User: The target is the KaiB domain-containing protein from Thiosulfativibrio zosterae.

Target sequence: MLEMPGVIMYKFRLFYVANKSSESKIAAFKESLQANMIEPWDLELIDVMEKPEIAAENNIFATPTLIRNLPEPVKKLIIDLTKLNDIVLQLTK

Starting minibinder: SLSIKELRDILEEMIKENPEKYQAEIIIAVWKLKEIVKDGKDKKKLIKILEKAIKIYDEIANKDDKSKRFLKVLEKFLKEVKKL

The two are predicted to dock like this:
């Protein structure tokens, strides 16, 4: 399906280290996005251990770090996945 | 931007301070060093840091799967740096 012109689309990348703890927190983060985002969104998960080249290309120096690539301007946030409400608010400002 | 020496010093300090805390950051720093070292002297220094790190993490890896995975990534990077 083609994207409609004029619709704000949020595109996120989350840089993290995959383990059982982070996977459950990421699942909760996805649920929070689904519950709180009005606009369409997409979340790309990037495991730094598996794809360090992408993390380095994006100048990532800590995990977890979230990049909002769309809408512009690009935002980069070092985040705490235990504080989900704060994250969604920061992403939509 | 950080020089090769500055990044190398930060990498060594992260390994020394708490090997388990900075594993993601260590991987990013090593990958960045691998991308930017061109000089054989700097390459040899990176190889020495990686060999030292692998020894430290081999001793830790018995204890958890995260450290085993991290060790495998470091071993992969060492092989790649040796081919530069």

Expert: All structures here, and all verdicts on whether binding rises, falls or holds, are computed rather than measured.

User: In the first trial, is there any binding benefit from A24P/K66L/F70Y in the binder?

Expert: None. It's a major predicted liability. In the starting design, our baseline, A24 rests against target T63, F70 against target M49, and K66 grazes target N19. The variant has no reliable placement on the target. Proline may distort the binder's second helix, and tyrosine adds a hydroxyl beside a greasy methionine, but their effects can't be separated.

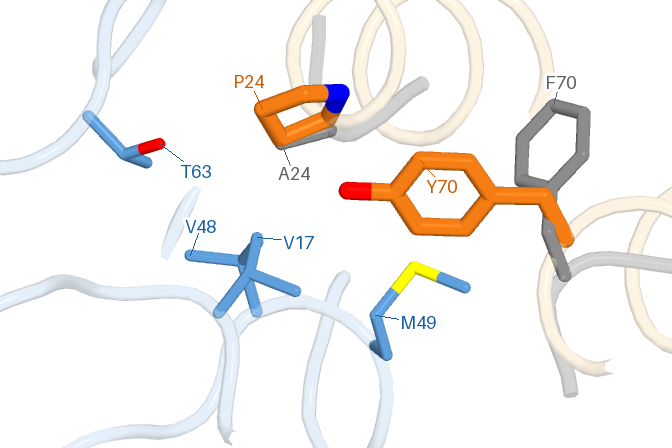
A24P and F70Y near target V17, V48, M49 and T63, with old side chains gray, new ones orange and target residues blue. In every panel, a dashed line is a polar contact in that particular model; the text counts only contacts that most of the models share.

User: What's W31Y/K66A likely to do to binding?

Expert: Likely enhance it, so both mutations enter the baseline. Y31 covers target P52, E53 and A56 just as tryptophan did, still offering a flat ring to a helical surface. A66 lightly brushes target V17 and A18 as well as N19. Such similar contacts don't explain the gain, and neither mutation can take sole credit.

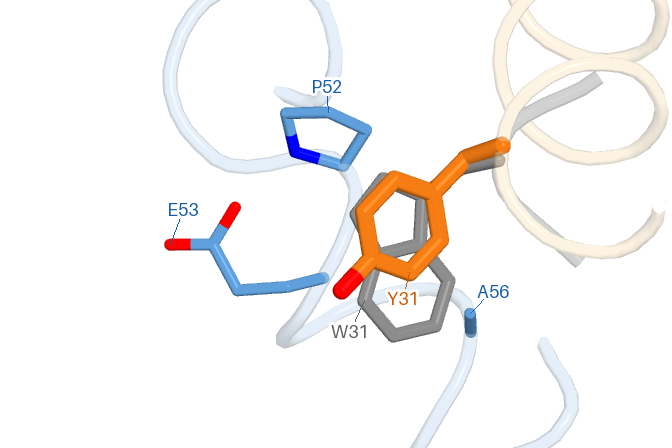
W31Y beside target P52, E53 and A56.

User: Does the E25R/F77E variant bind the target more tightly than the baseline does?

Expert: No, far less tightly, by prediction, and no dependable complex emerges. In the baseline, E25 lies against target A62 and hydrogen-bonds to the backbone of target T63, while F77 meets target P52. Arginine's side chain can't accept a hydrogen bond as glutamate's can, and E77 replaces a nonpolar ring with a charge. Either could be costly.

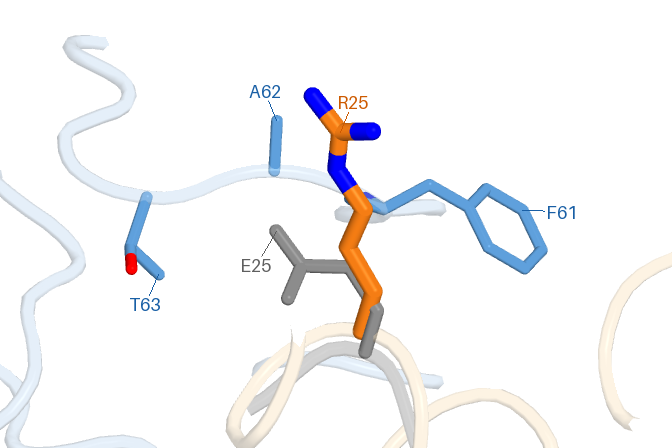
E25R beside target F61, A62 and T63.

User: Any binding benefit from A66L/R69M?

Expert: None. It's computed to be a severe liability, leaving the binding mode uncertain. The binder's R69 forms salt bridges with target D47 and E50, hydrogen-bonds to the backbone of A18 and leans on M49. Methionine can't reproduce those polar links, which plausibly matters, though L66 also adds bulk where alanine skimmed the target's V17 to N19 loop.

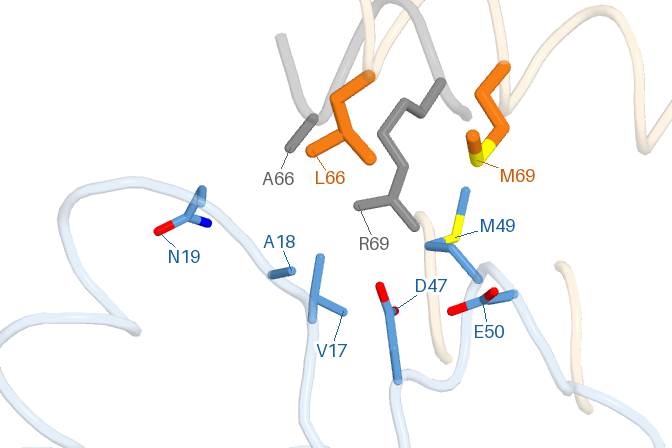
R69M and A66L near target V17, A18, N19, D47, M49 and E50.

User: What's A24V/Y31H likely to do to binding?

Expert: Likely diminish it sharply, with no trustworthy docked structure. Valine's branched side chain may crowd target T63, where A24 sits. Histidine offers a smaller, more polar ring to the target's P52, E53 and A56 patch than Y31 does. The trial can't apportion the blame.

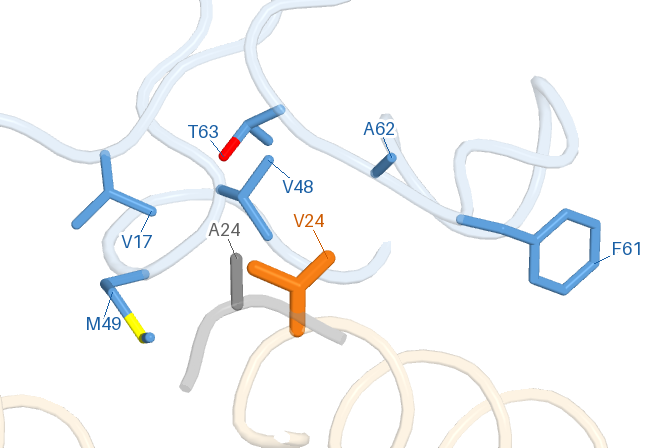
A24V among target V17, V48, M49, F61, A62 and T63.

User: Does A24G/V30A bind more tightly than the baseline?

Expert: Yes, much more tightly in the prediction, and both mutations carry forward. Where A24 pressed on target T63, G24 only skims V17, V48 and T63. Removing the side chain may let the helix settle more comfortably, which fits the losses with proline and valine. Binder position 30 has no lasting target contact before or after, but V30A could contribute indirectly.

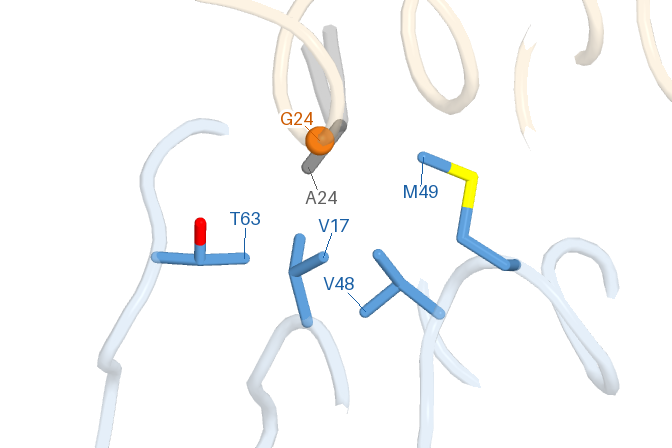
A24G near target V17, V48, M49 and T63.

User: Is there a binding benefit from G24L/F70L?

Expert: No, a heavy predicted penalty, and the binder's position becomes unclear. Leucine puts bulk where G24 approaches target V17, V48 and T63, again suggesting limited room. L70 stays hydrophobic but gives up the broad ring that lay against target M49, so it may share responsibility.

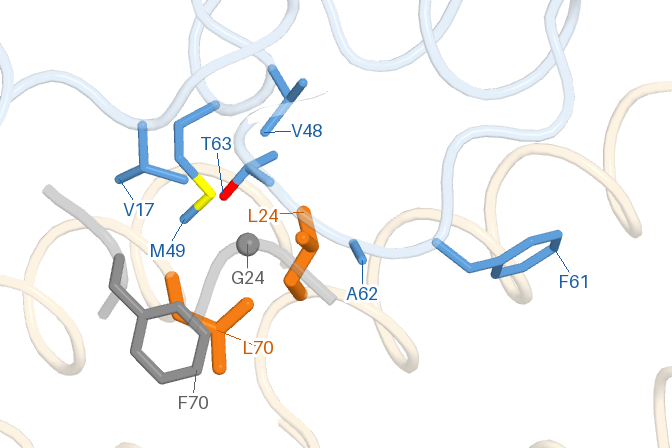
G24L and F70L near target V17, V48, M49, F61, A62 and T63.

User: How is E25Q/I28Y likely to affect binding?

Expert: It's likely to weaken it greatly, and no convincing arrangement is found. The binder's I28 nestles among target V48, A55 and I60, a nonpolar site that may be too tight for tyrosine. Glutamine keeps the shape of E25 but loses its charge, possibly weakening the hydrogen bond to the target's T63 backbone.

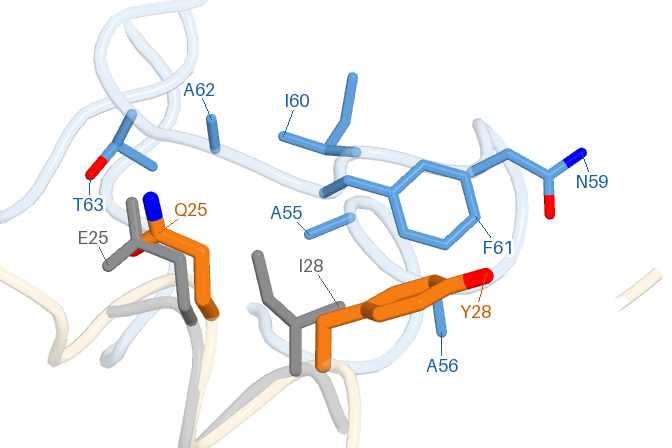
I28Y and E25Q near target A55, A56, N59, I60, F61, A62 and T63.

User: Does E25W/F77W hold the target more tightly than the baseline?

Expert: No, less tightly, as modelled. W25 lies against target F61 and A62 but loses the T63 hydrogen bond, and W77 only grazes target P52, which F77 met squarely. Binder I27, I28 and A66 gain contact with target V48, F61 and N19, respectively. The added contact apparently doesn't repay what is lost.

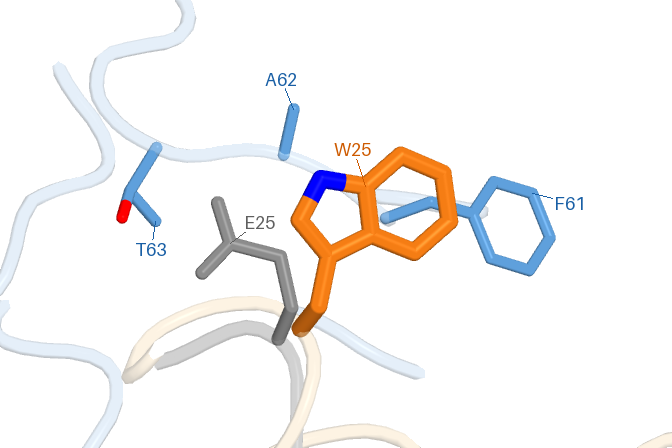
E25W beside target F61, A62 and T63.

User: Any binding benefit from I27M/R69E?

Expert: None. It's a predicted liability. M27 keeps isoleucine's contact with target M49 and reaches P52 too. E69, however, loses all of arginine's links to target A18, D47, M49 and E50, and a negative charge is probably unwelcome near those two acids. Elsewhere, binder V73 picks up target M49 while F77 leaves P52.

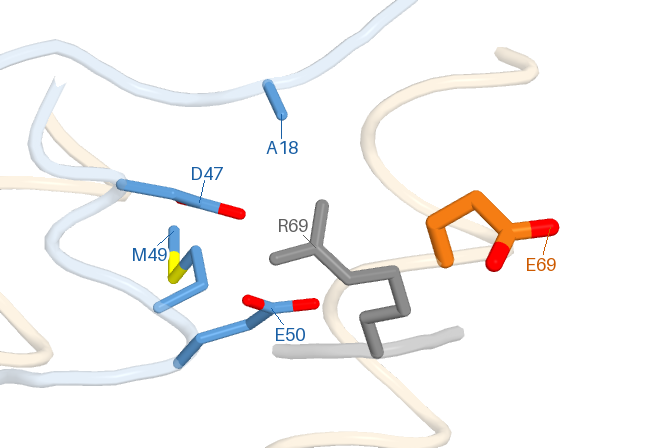
R69E near target A18, D47, M49 and E50.

User: What's I28V/R69L likely to do to binding?

Expert: Likely diminish it drastically, with no settled position for the binder. Valine is a carbon short of isoleucine and may underfill the space among target V48, A55 and I60. Leucine can't form R69's salt bridges or its hydrogen bond to target A18. Both are plausible causes.

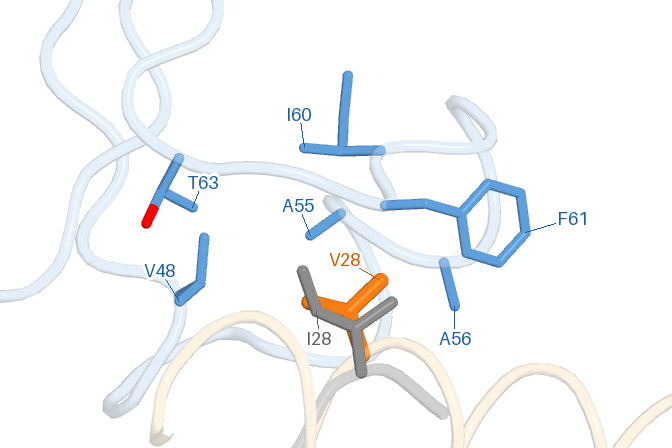
I28V among target V48, A55, A56, I60, F61 and T63.

User: Does the E25A/R69I variant bind more tightly than the baseline?

Expert: No, it's expected to bind far less tightly, and the modelled complex is unreliable. Alanine can't make E25's hydrogen bond to target T63, and isoleucine can't make R69's polar links to target A18, D47 and E50. Removing both anchors may leave little to orient the binder's helices.

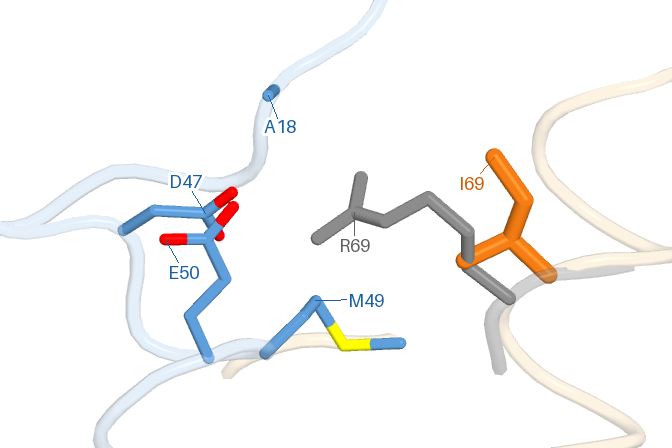
R69I near target A18, D47, M49 and E50.

User: Does binding benefit from E25R/Y31R?

Expert: No, it's predicted to suffer badly, and no credible binding geometry results. R25 again removes the carboxylate that engages target T63. R31 might in principle pair with target E53, but it sacrifices the ring covering P52 and A56, and nothing here suggests that exchange pays.

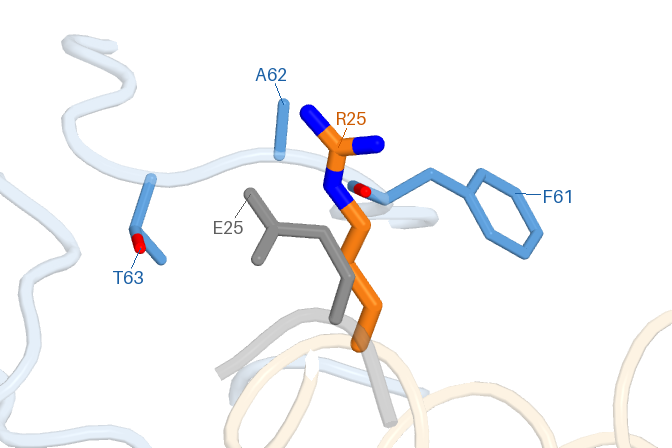
E25R next to target F61, A62 and T63.

User: What's the likely effect of E25K/Y31F/K32R on binding?

Expert: Likely a steep drop. F31 retains tyrosine's contacts with target P52, E53 and A56, and R32 retains lysine's with A56 and F61. K25 touches target F61 and A62 but lacks the T63 hydrogen bond. That is the most visible loss, although the missing tyrosine hydroxyl or the bulkier arginine could also matter.

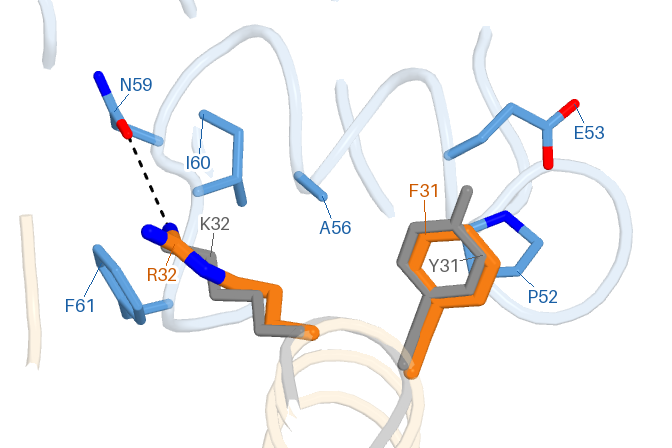
K32R and Y31F near target P52, E53, A56, N59, I60 and F61.

User: Does I28L/Y31L/K32M bind more tightly than the baseline?

Expert: No, far less tightly, the prediction says. L28 keeps target V48 and I60 but trades A55 for F61. L31 holds target P52 and A56 but loses E53, and M32 keeps F61 but loses A56. Each mutation gives up a contact on the target's short helix, suggesting that shape matters here as well as hydrophobicity.

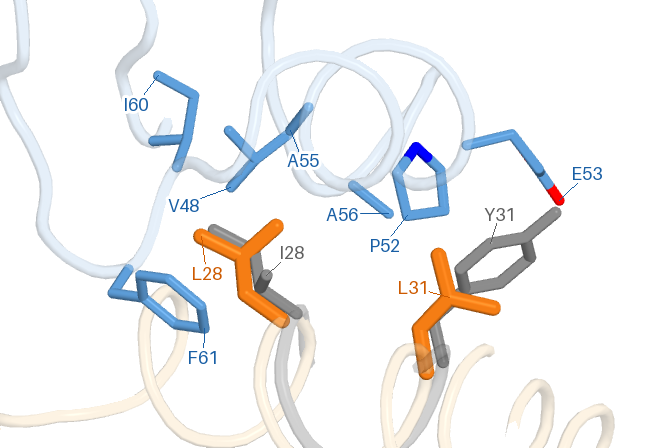
I28L and Y31L near target V48, P52, E53, A55, A56, I60 and F61.

User: Any binding benefit from G24Y/I28L?

Expert: None. It's a large computed setback, with no well-defined complex. Tyrosine probably can't fit where G24 skims target V17, V48 and T63, in keeping with the other enlargements there. L28 also shifts the branch point of the side chain seated among target V48, A55 and I60, so the damage may be shared.

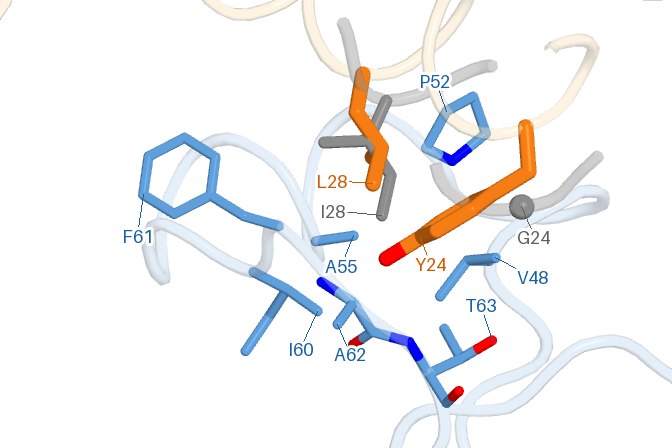
G24Y and I28L near target V48, P52, A55, I60, F61, A62 and T63.

User: What's E25Y/K32I likely to do to binding?

Expert: Likely reduce it a great deal. Y25 rests on target F61 and A62 without the T63 hydrogen bond, much as tryptophan and lysine did. I32 preserves lysine's contacts with target A56 and F61, and binder A66 moves into firmer contact with N19. The lost hydrogen bond is the leading suspect.

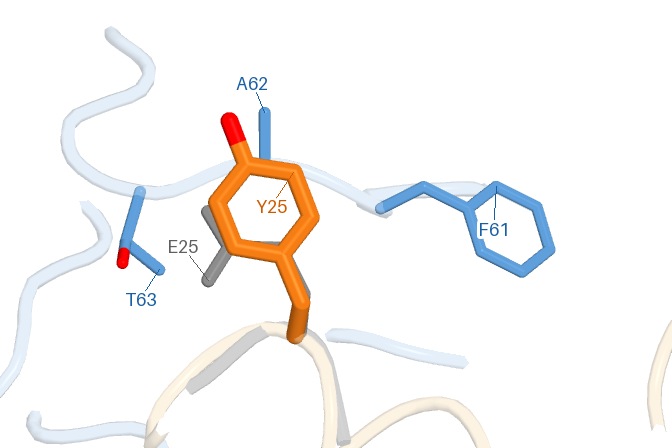
E25Y beside target F61, A62 and T63.

User: Does L2K/Q23L/K32I bind more tightly than the baseline?

Expert: Yes, more tightly, as predicted, and all three mutations are kept. I32 meets target A56 and F61, nonpolar partners that plausibly suit it better than lysine. Binder position 2 has no stable target contact either way, and L23 loses glutamine's faint touch on target M49. No mutation is isolated, but I32 appearing in a gain strengthens the suspicion against E25Y in the previous trial.

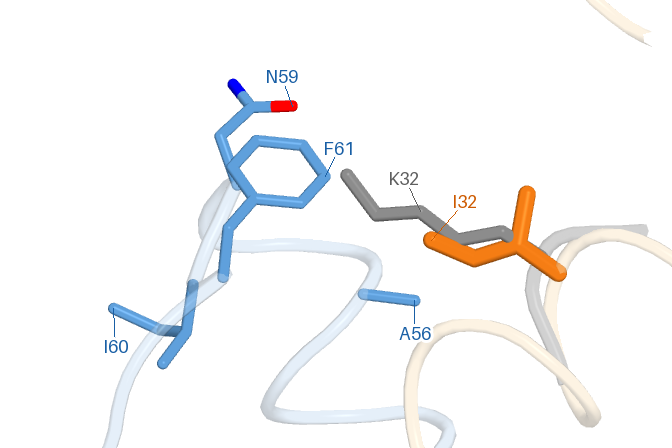
K32I beside target A56, N59, I60 and F61.

User: Which design is best overall?

Expert: The one carrying L2K/Q23L/A24G/V30A/W31Y/K32I/K66A. It's predicted to bind far better than the starting design, with a confidently modelled interface.

Final sequence: SKSIKELRDILEEMIKENPEKYLGEIIIAAYILKEIVKDGKDKKKLIKILEKAIKIYDEIANKDDASKRFLKVLEKFLKEVKKL

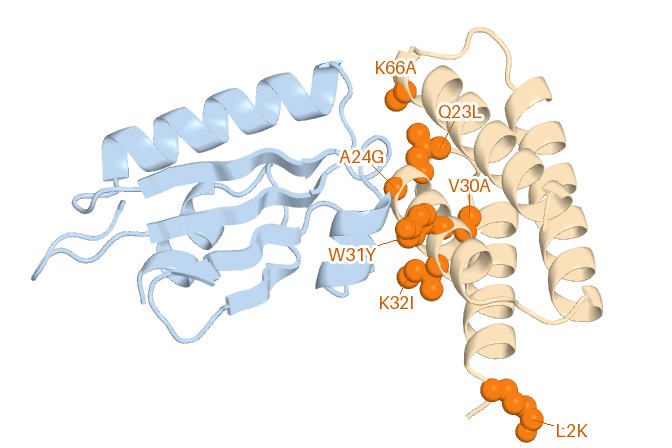
The whole final complex, with the target pale blue, the binder pale orange and side chains that differ from the start as orange spheres.

User: What does this target want from a binder?

Expert: The predictions favor a closely fitted nonpolar patch held by two polar anchors. One anchor is binder E25, which in the final design hydrogen-bonds to target T63, including its backbone. The other is binder R69, which forms a salt bridge with target D47 and a hydrogen bond to the A18 backbone. Every variant replacing either one fares worse.

For the patch, they favor isoleucine at binder position 28, against target V48, A55 and I60, and tyrosine at 31, over target P52, E53 and A56. Binder I32 covers target A56 and F61, while I27 and F70 lie against target M49. Small residues appear to suit binder positions 24 and 66, where the best design has glycine and alanine.

They disfavor proline or bulk at 24, reshaping I28, and trading either anchor for extra nonpolar contact or an opposite charge. Because every trial changes several residues, these single-position preferences remain inferences.